# Reshaping a nanobody against a VOC domain-containing protein

The target is a VOC domain-containing protein: MDVEFQPGRNIAMKIPPHEHQNTVRFYRDVLRFTEMPATGGDDTPRFEFGDKVLWLDKVPGLSQAEIWLEVITNDIGEAAEYLKEQDCHRRDEIEPLPEGLKAFWISSPSNIIHLVASSDDT

The starting nanobody, numbered sequentially like the target: QVQLVESGGGSVQAGGSLRLSCAASGVTDSLTLMGWFRQAPGKQREFVAAITVKDGTTYYADSVKGRFTITRDNAKNTMYLQMDSLKPEDTAVYYCNAERVEGSLLLREYWGQGTQVTVSS

Structure prediction before any mutation:
């Protein structure tokens, strides 16, 4: 098969603002997971989570926490066509992507957001 | 795209010193963090040191604190790892690493090809 999919490295927990501080304390102080270095940008906390990175995003407007996942593909154009043929719903309105990033958003059948990104940029 | 090239590896007796360099080229203005990892034969890659691009904050693995120093020359887009008081346990392939972060699922990582460091007793 031409198009391939692999799990990405990143997991994003999208967290309502009123729950965010306690969630960060949970991973940092209760579970005592290894917190990764700050990036110097927006300073979203991130933790080692096996071979993944768990990001704890504060997201205004959410009523419940959500998990967003990452999928890596060898061909972003073919991935888009293939997923369309499989009746997968695009969700590009959910969050803007940086200019030039070969990626798009989808919902899984259970309505979990996934970023589909090209391996070209990793 | 970002390309990373390591240099400065080699062989040294225990107690000696080496200085590794990592030159970054390409679209480097958006990098946020640079660092070093190492991998000994039969072991998993492990974190060694990192430095933030914006403000120069440094991080070190416990096993190298006080012996290794990471620095960065902004003008040359080059990162350095000064390794002093080297031990046979430091023998590994050392990899330069850089990150671009534009959001939580928008982490992009770049890796060099590695440079061998061998410390003999």
């Amino acid at each position: 098969m031409d198009v391939e999919f692999q799990p990405g490295r990143n997991i994003a927990m999208k967290i309502p603002p009123h729950e965010h501080q306690n969630t960060v304390r949970f991973y940092r102080d209760v579970l005592r997971f290894t917190e990764m270095p700050a990036t110097g940008g927006d300073d979203t906390p991130r933790f080692e989570f096996g071979d993944k990175v768990l990001w704890l995003d504060k997201v205004p407007g959410l009523s419940q926490a959500e998990i967003w996942l990452e999928v890596i593909t060898n061909d972003i154009g073919e991935a888009a066509e293939y997923l369309k043929e499989q009746d997968c719903h695009r969700r590009d309105e959910i969050e803007p992507l940086p200019e030039g990033l070969k990626a798009f958003w989808i919902s899984s059948p259970s309505n979990i957001i996934h970023l589909v990104a090209s391996s070209d940029d990793t | 795209q970002v390309q990373l090239v390591e240099s400065g590896g080699g062989s040294v007796q225990a107690g000696g010193s080496l200085r590794l360099s990592c030159a970054a080229s390409g679209v480097t203005d958006s990098l946020t963090l640079m660092g070093w990892f190492r991998q000994a034969p039969g072991k998993q890659r492990e974190f060694v040191a990192a430095i933030t691009v914006k403000d120069g904050t440094t991080y070190y693995a416990d096993s190298v604190k006080g012996r290794f120093t990471i620095t960065r020359d902004n003008a040359k887009n080059t990162m350095y790892l000064q390794m002093d008081s080297l031990k046979p346990e430091d023998t590994a392939v050392y990899y330069c690493n850089a990150e671009r972060v534009e959001g939580s699922l928008l982490l992009r990582e770049y890796w060099g090809q590695g440079t061998q460091v061998t410390v003999s007793s």

All structures and binding outcomes described here are computed predictions rather than measurements.

## The CDR3 loop and the target's strands

Variant 1 puts isoleucine in place of the nanobody's Thr52, lysine in place of Glu102 and phenylalanine in place of Leu105. Predicted affinity is lower than for the starting design, which remains the template, the best design so far and the basis for the next variant.

In the template, Thr52 grazes target Ala38, Glu102 rests on target Pro98, and Leu105 nestles among target Asn10, Ile11, Ala12, Trp68, Trp105 and Leu115. A rigid phenyl ring may fit that site poorly, but the variant has no reliable modelled pose in which to check.

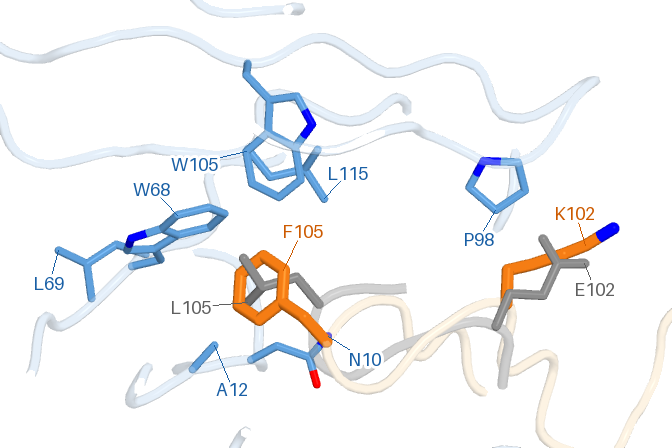
Phenylalanine in place of Leu105 and lysine in place of Glu102, with old side chains gray, new ones orange and target residues, including Trp68, Pro98 and Trp105, blue. Only one of the repeated predictions is pictured each time, with dashes for its possible hydrogen bonds; the discussion ignores those that don't recur across predictions.

Variant 2, with glycine in place of Ser104 and phenylalanine in place of Tyr110, is predicted to impair binding. In the template, Ser104 lies against target Trp55, bonds to it through the backbone and hydrogen-bonds to target Asp57, while Tyr110 only brushes target Asp121. Glycine removes a hydroxyl and loosens the loop, a plausible cost, although this variant cannot be placed with confidence either.

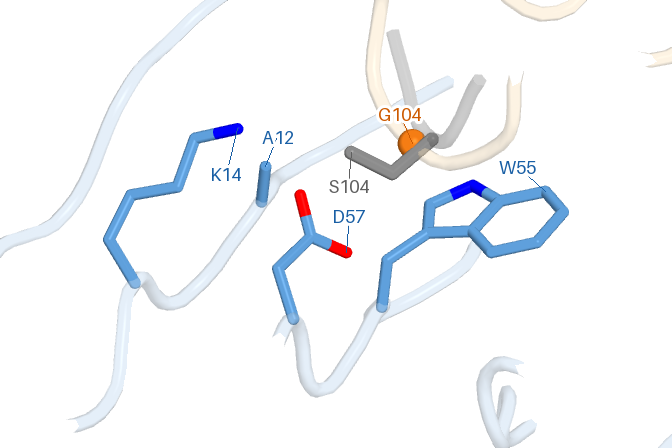
Glycine in place of Ser104, beside target Ala12, Lys14, Trp55 and Asp57.

Variant 3 has asparagine in place of Thr52, tryptophan in place of Glu102 and isoleucine in place of Leu105. It is expected to enhance affinity and becomes the template.

The pose shifts, and Asn52 in CDR2 hydrogen-bonds to the backbone of target Thr39. Trp102 covers target Leu97 and Pro98 and bonds to the backbone of target Pro96, as suits an indole with a broad nonpolar face and a hydrogen-bond donor. Ile105 touches less than leucine does, keeping target Trp105 and Leu115. Since the replacements arrive together, none can take sole credit.

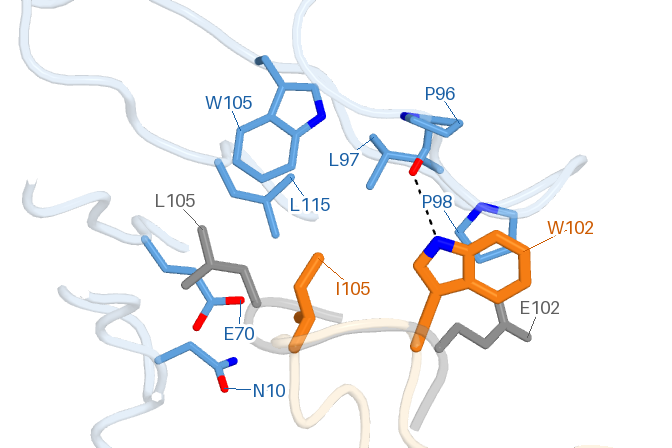
Isoleucine in place of Leu105 and tryptophan in place of Glu102, with target Pro96, Leu97, Pro98, Trp105 and Leu115.

Variant 4 carries valine in place of Ala50, glutamate in place of Arg100 and arginine in place of Leu106. The modelled interaction gets much weaker.

Val50 keeps alanine's contact with target Pro37, and Glu100 gives up only a faint touch on target Pro98. Arg106 retains the backbone bond to target Asn10 and reaches target Trp55, but brings its positive charge close to target Arg9 and Arg46. Repulsion is a likely contributor, and Trp102 also loses its bond to target Pro96.

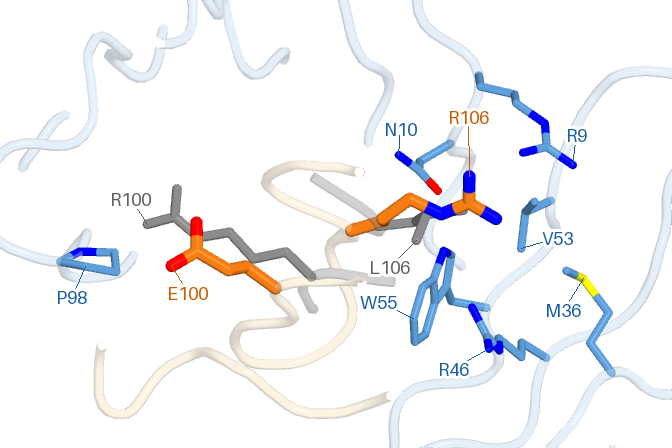
Arginine in place of Leu106 and glutamate in place of Arg100, with target Arg9, Asn10, Arg46, Trp55 and Pro98.

## The target loops around Thr39 and Pro98

Variant 5 introduces aspartate in place of Leu33, glycine in place of Tyr59 and asparagine in place of Ser104, and is predicted to be strongly deleterious.

Asp33 in CDR1 gains contact with target Thr39, but Gly59 cannot reproduce tyrosine's packing on target Ala38 or its bond to the backbone of target Gly40. Asn104 still bonds to target Asp57, yet leaves target Trp55 for Thr44. With Asn52 losing its hydrogen bond too, both CDR2 and CDR3 appear less well anchored.

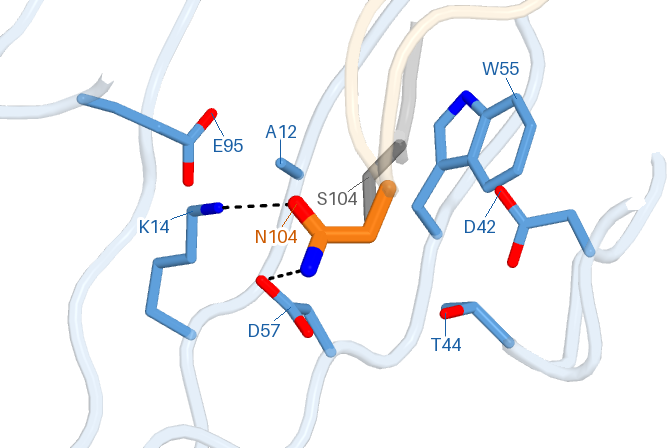
Asparagine in place of Ser104, near target Thr44, Trp55 and Asp57.

Variant 6 puts serine in place of Trp102 and leucine in place of Ile105. Predicted affinity is far lower.

In a shifted pose, Leu105 regains its broad contacts, including target Ile11 and Trp68, whereas the small Ser102 hardly reaches target Pro98. Losing the indole probably outweighs anything leucine recovers. More contact at one position need not make a better design.

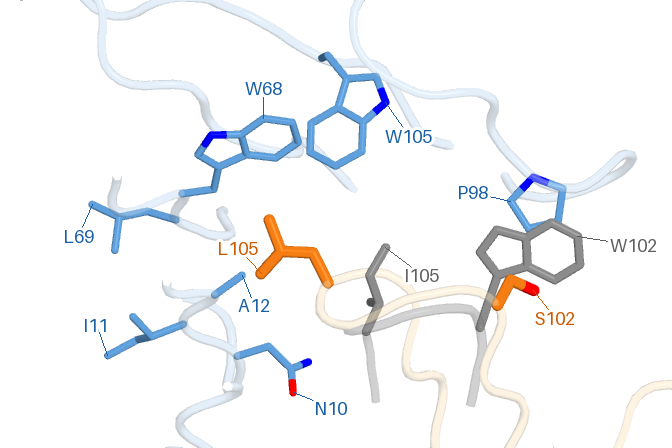
Leucine in place of Ile105 and serine in place of Trp102, with target Ile11, Trp68, Pro98 and Trp105.

With phenylalanine in place of Tyr59 and leucine in place of Gly103, variant 7 is expected to reduce affinity sharply.

Lacking the hydroxyl, Phe59 loses the bond to target Gly40 and settles on target Pro37. Gly103 only skims target Trp55, whereas Leu103 leans on target Glu95 and Pro98. The nanobody moves, and Trp102 leaves target Pro96 and Leu97 for Leu101. Either the missing hydroxyl or a nonpolar side chain beside an acid could be responsible.

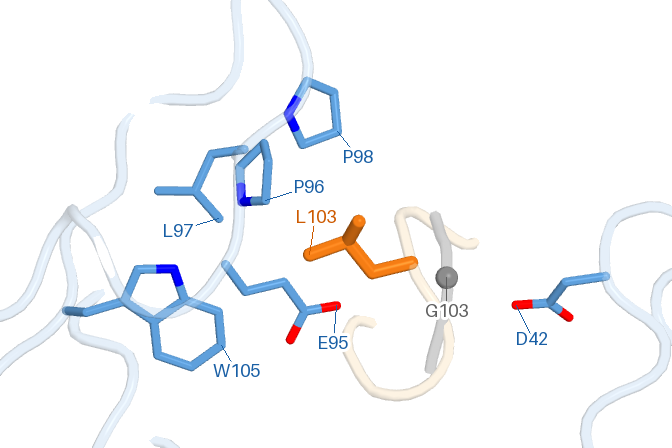
Leucine in place of Gly103, beside target Glu95, Pro96, Leu97 and Pro98.

## The base of CDR3 and the target's tail

Variant 8 has serine in place of Arg100 and phenylalanine in place of Tyr110. It is predicted to impair binding severely.

The old residues make only glancing contact, with target Pro98 and Asp121 respectively, so their direct contacts do not explain so large an effect. Elsewhere, Asn52 and Arg108 lose their bonds to the target backbone at Thr39 and Asp120. The replaced residues may help hold CDR3 in shape.

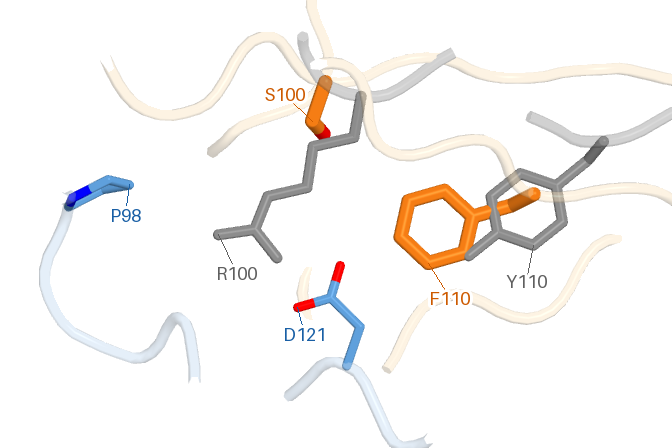
Phenylalanine in place of Tyr110 and serine in place of Arg100, with target Pro98 and Asp121.

Variant 9 combines valine in place of Trp102, phenylalanine in place of Leu107 and asparagine in place of Arg108. The modelled interaction gets far weaker.

Val102 holds only target Pro98, and Phe107 trades target Leu101 for Asn10, Val53 and Trp55. The neutral Asn108 hydrogen-bonds to target Asp121 but lacks arginine's salt bridge there and its bond to target Asp120. A long, positive side chain probably suits this acidic tail better, though its share of the loss is not isolated.

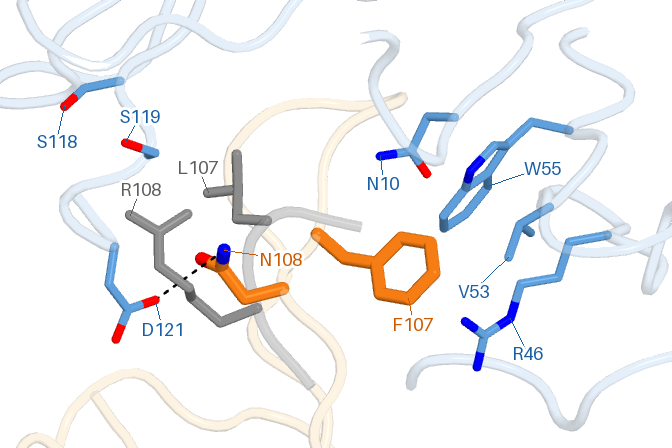
Asparagine in place of Arg108 and phenylalanine in place of Leu107, with target Asn10, Val53, Trp55 and Asp121.

## The tip of CDR3

Variant 10, with isoleucine in place of Tyr59 and methionine in place of Trp102, is predicted to be deleterious.

In a changed pose, Ile59 meets target Met36 and Pro37, and Met102 meets target Pro98 and Leu101. Both offer nonpolar surface, but neither side chain can donate the hydrogen bond that its aromatic predecessor makes to the target backbone. Ser104 and Leu106 also lose their backbone bonds to target Trp55 and Asn10.

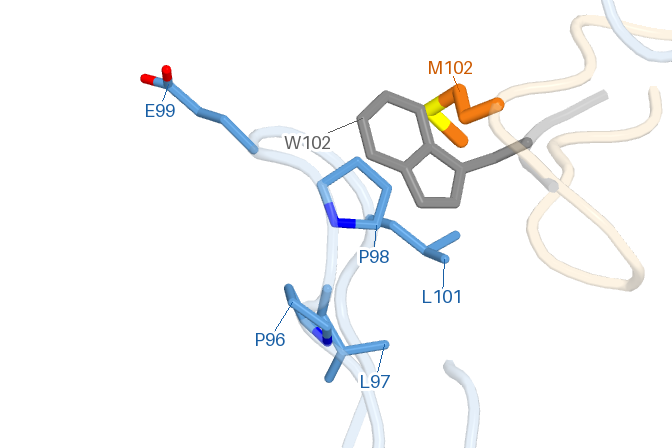
Methionine in place of Trp102, beside target Pro96, Leu97, Pro98 and Leu101.

Variant 11 uses isoleucine in place of both Trp102 and Leu106. Predicted affinity is much lower.

Ile102 touches target Pro98 and Leu101, and Ile106 contacts target Leu115 but lacks the backbone bond to target Asn10. The pose shifts, taking Ser104 off target Trp55. Isoleucine branches next to the backbone, which may reshape the loop on top of the loss of the indole.

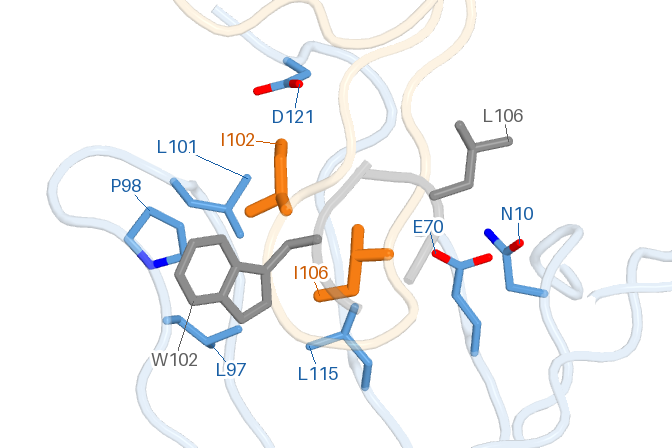
Isoleucine in place of Leu106 and Trp102, with the old binder laid onto the new pose, near target Asn10, Pro98, Leu101 and Leu115.

Variant 12 puts arginine in place of Ser30 and lysine in place of Gly103. It is predicted to improve binding, and both replacements pass into the template.

Neither residue at position 30 has a lasting target contact. Lys103, however, forms a salt bridge with target Glu95, the acid that leucine merely leans on in variant 7, so charge pairing is the likelier source of the gain. The pose shifts and Trp102 lets go of target Pro96 and Leu97, which suggests that those particular contacts are dispensable.

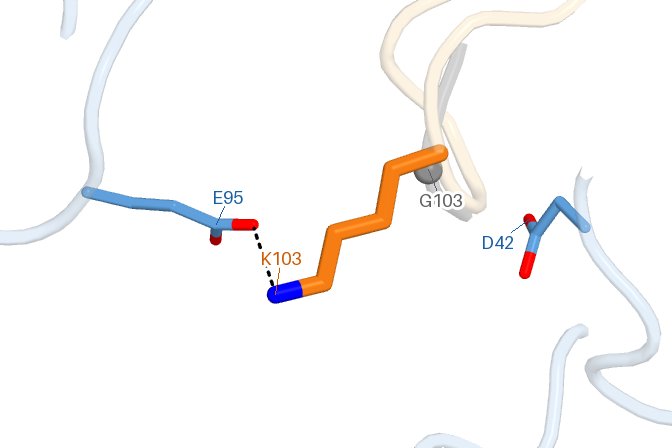
Lysine in place of Gly103, with target Asp42 and Glu95.

## The polar rim and the nonpolar centre

Variant 13 has valine in place of Asn52 and alanine in place of Glu109. The pair is predicted to be neutral, and the template stays as it is.

Val52 gives up the hydrogen bond to target Thr39, and Ala109 the salt bridge with target Arg9. The contacts do not explain this tolerance, although polar pairs can contribute little when water competes for them.

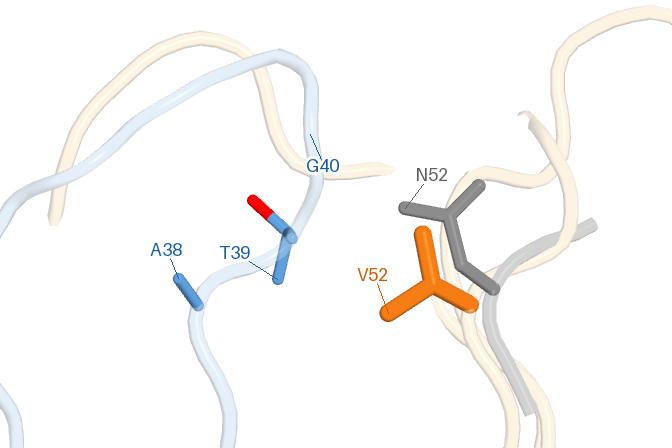
Valine in place of Asn52, beside target Ala38, Thr39 and Gly40.

Variant 14, with asparagine in place of Lys103 and tyrosine in place of Ile105, is expected to reduce affinity greatly.

In the current template, Ile105 sits among target Asn10, Ala12, Trp55, Trp105 and Leu115. Tyr105 keeps most of these, but exchanges target Leu115 for Lys14 and hydrogen-bonds to target Glu95, while Asn103 loses the salt bridge to that acid. The missing charge, a bulky ring in a site suited to aliphatic residues, or both may be to blame.

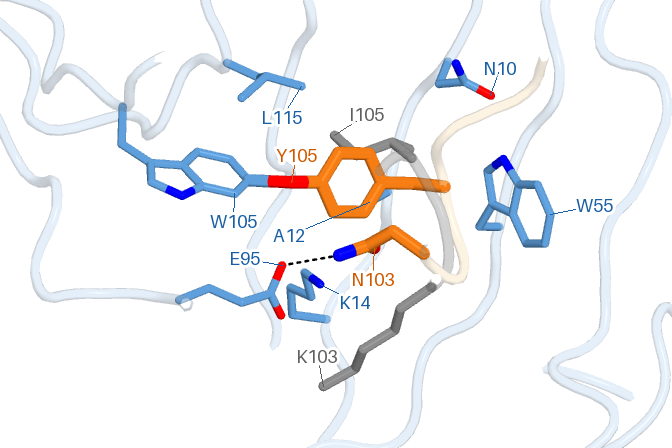
Tyrosine in place of Ile105 and asparagine in place of Lys103, with target Lys14, Trp55, Glu95, Trp105 and Leu115.

## CDR1 and the target loop at Gly40

Variant 15 carries glycine in place of Thr32 and serine in place of Asp55. The modelled interaction gets stronger, making this the new template.

Thr32 only grazes target Thr39, whereas Gly32 forms a backbone-to-backbone hydrogen bond with target Gly40. Nearby, Leu33 meets target Thr39, and Asn52 bonds to the backbone of target Ala38 and Gly40. Position 55 has no steady contact before or after, so the simplest inference is that removing the side chain at 32 lets the loops fit more closely.

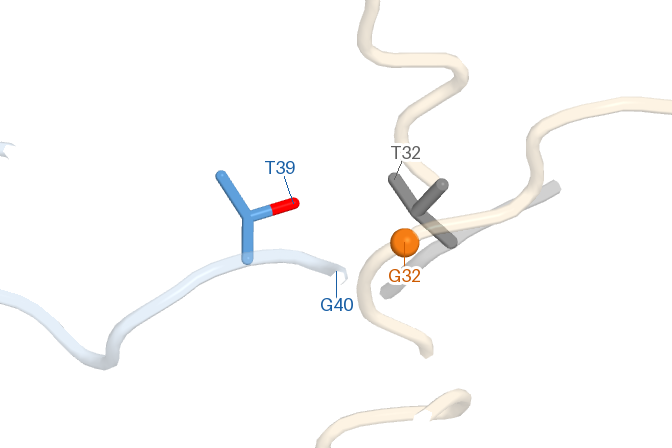
Glycine in place of Thr32, beside target Thr39 and Gly40.

Variant 16 puts threonine in place of Gly32 and aspartate in place of Thr57. Predicted affinity is lower.

The backbone bond to target Gly40 disappears, along with the new contacts of Leu33 and Asn52. This reversal supports a role for glycine, although Asp57, which like Thr57 has no lasting target contact, could act indirectly.

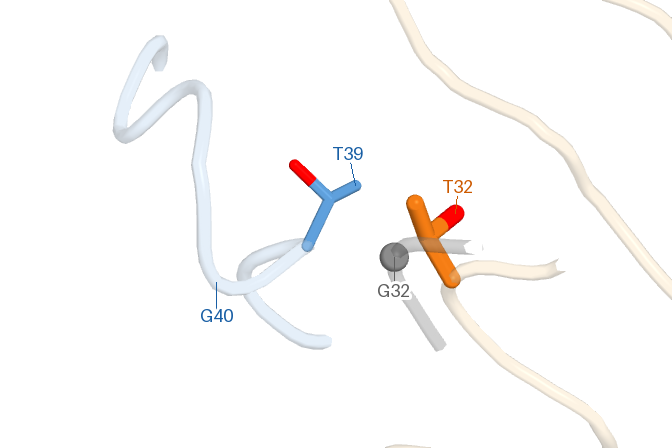
Threonine in place of Gly32, beside target Thr39 and Gly40.

## The whole interface

The best design overall is variant 15, with a confidently modelled interface and far higher predicted affinity than the start. It carries Arg30, Gly32, Asn52, Ser55, Trp102, Lys103 and Ile105.

Its sequence: QVQLVESGGGSVQAGGSLRLSCAASGVTDRLGLMGWFRQAPGKQREFVAAINVKSGTTYYADSVKGRFTITRDNAKNTMYLQMDSLKPEDTAVYYCNAERVWKSILLREYWGQGTQVTVSS

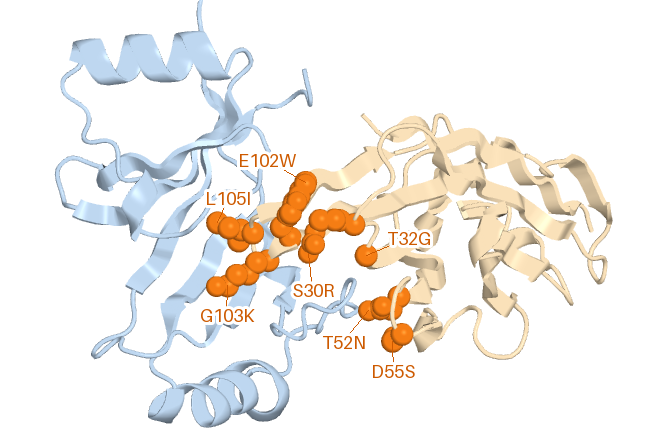
The whole final complex, with the target pale blue, the binder pale orange and side chains that differ from the start as orange spheres.

The predictions favor a CDR3 with a nonpolar centre and matched charges around it. Aliphatic Ile105, Leu106 and Leu107 together cover target Trp55, Leu101, Trp105 and Leu115. Tryptophan at 102 spreads over the target's Pro98 loop, and a small hydroxyl side chain at 104 reaches target Asp57. Positive residues at 103 and 108 pair with target Glu95 and Asp121, while the nanobody's Glu99, never varied, pairs with target Arg46. On the target loop from Pro37 to Gly40, the predictions favor glycine at 32 and tyrosine at 59, both bonding to the backbone. Asn52 and Glu109 add polar contacts but appear replaceable in the template where they are tested.

The predictions argue against arginine at 106 near the target's arginines, aromatic rings at 105, smaller residues in place of Trp102, and giving up Tyr59, Ser104 or the charges at 103 and 108. They also suggest care with Arg100 and Tyr110, despite their scant contact. Because every variant combines replacements, each of these preferences remains an inference.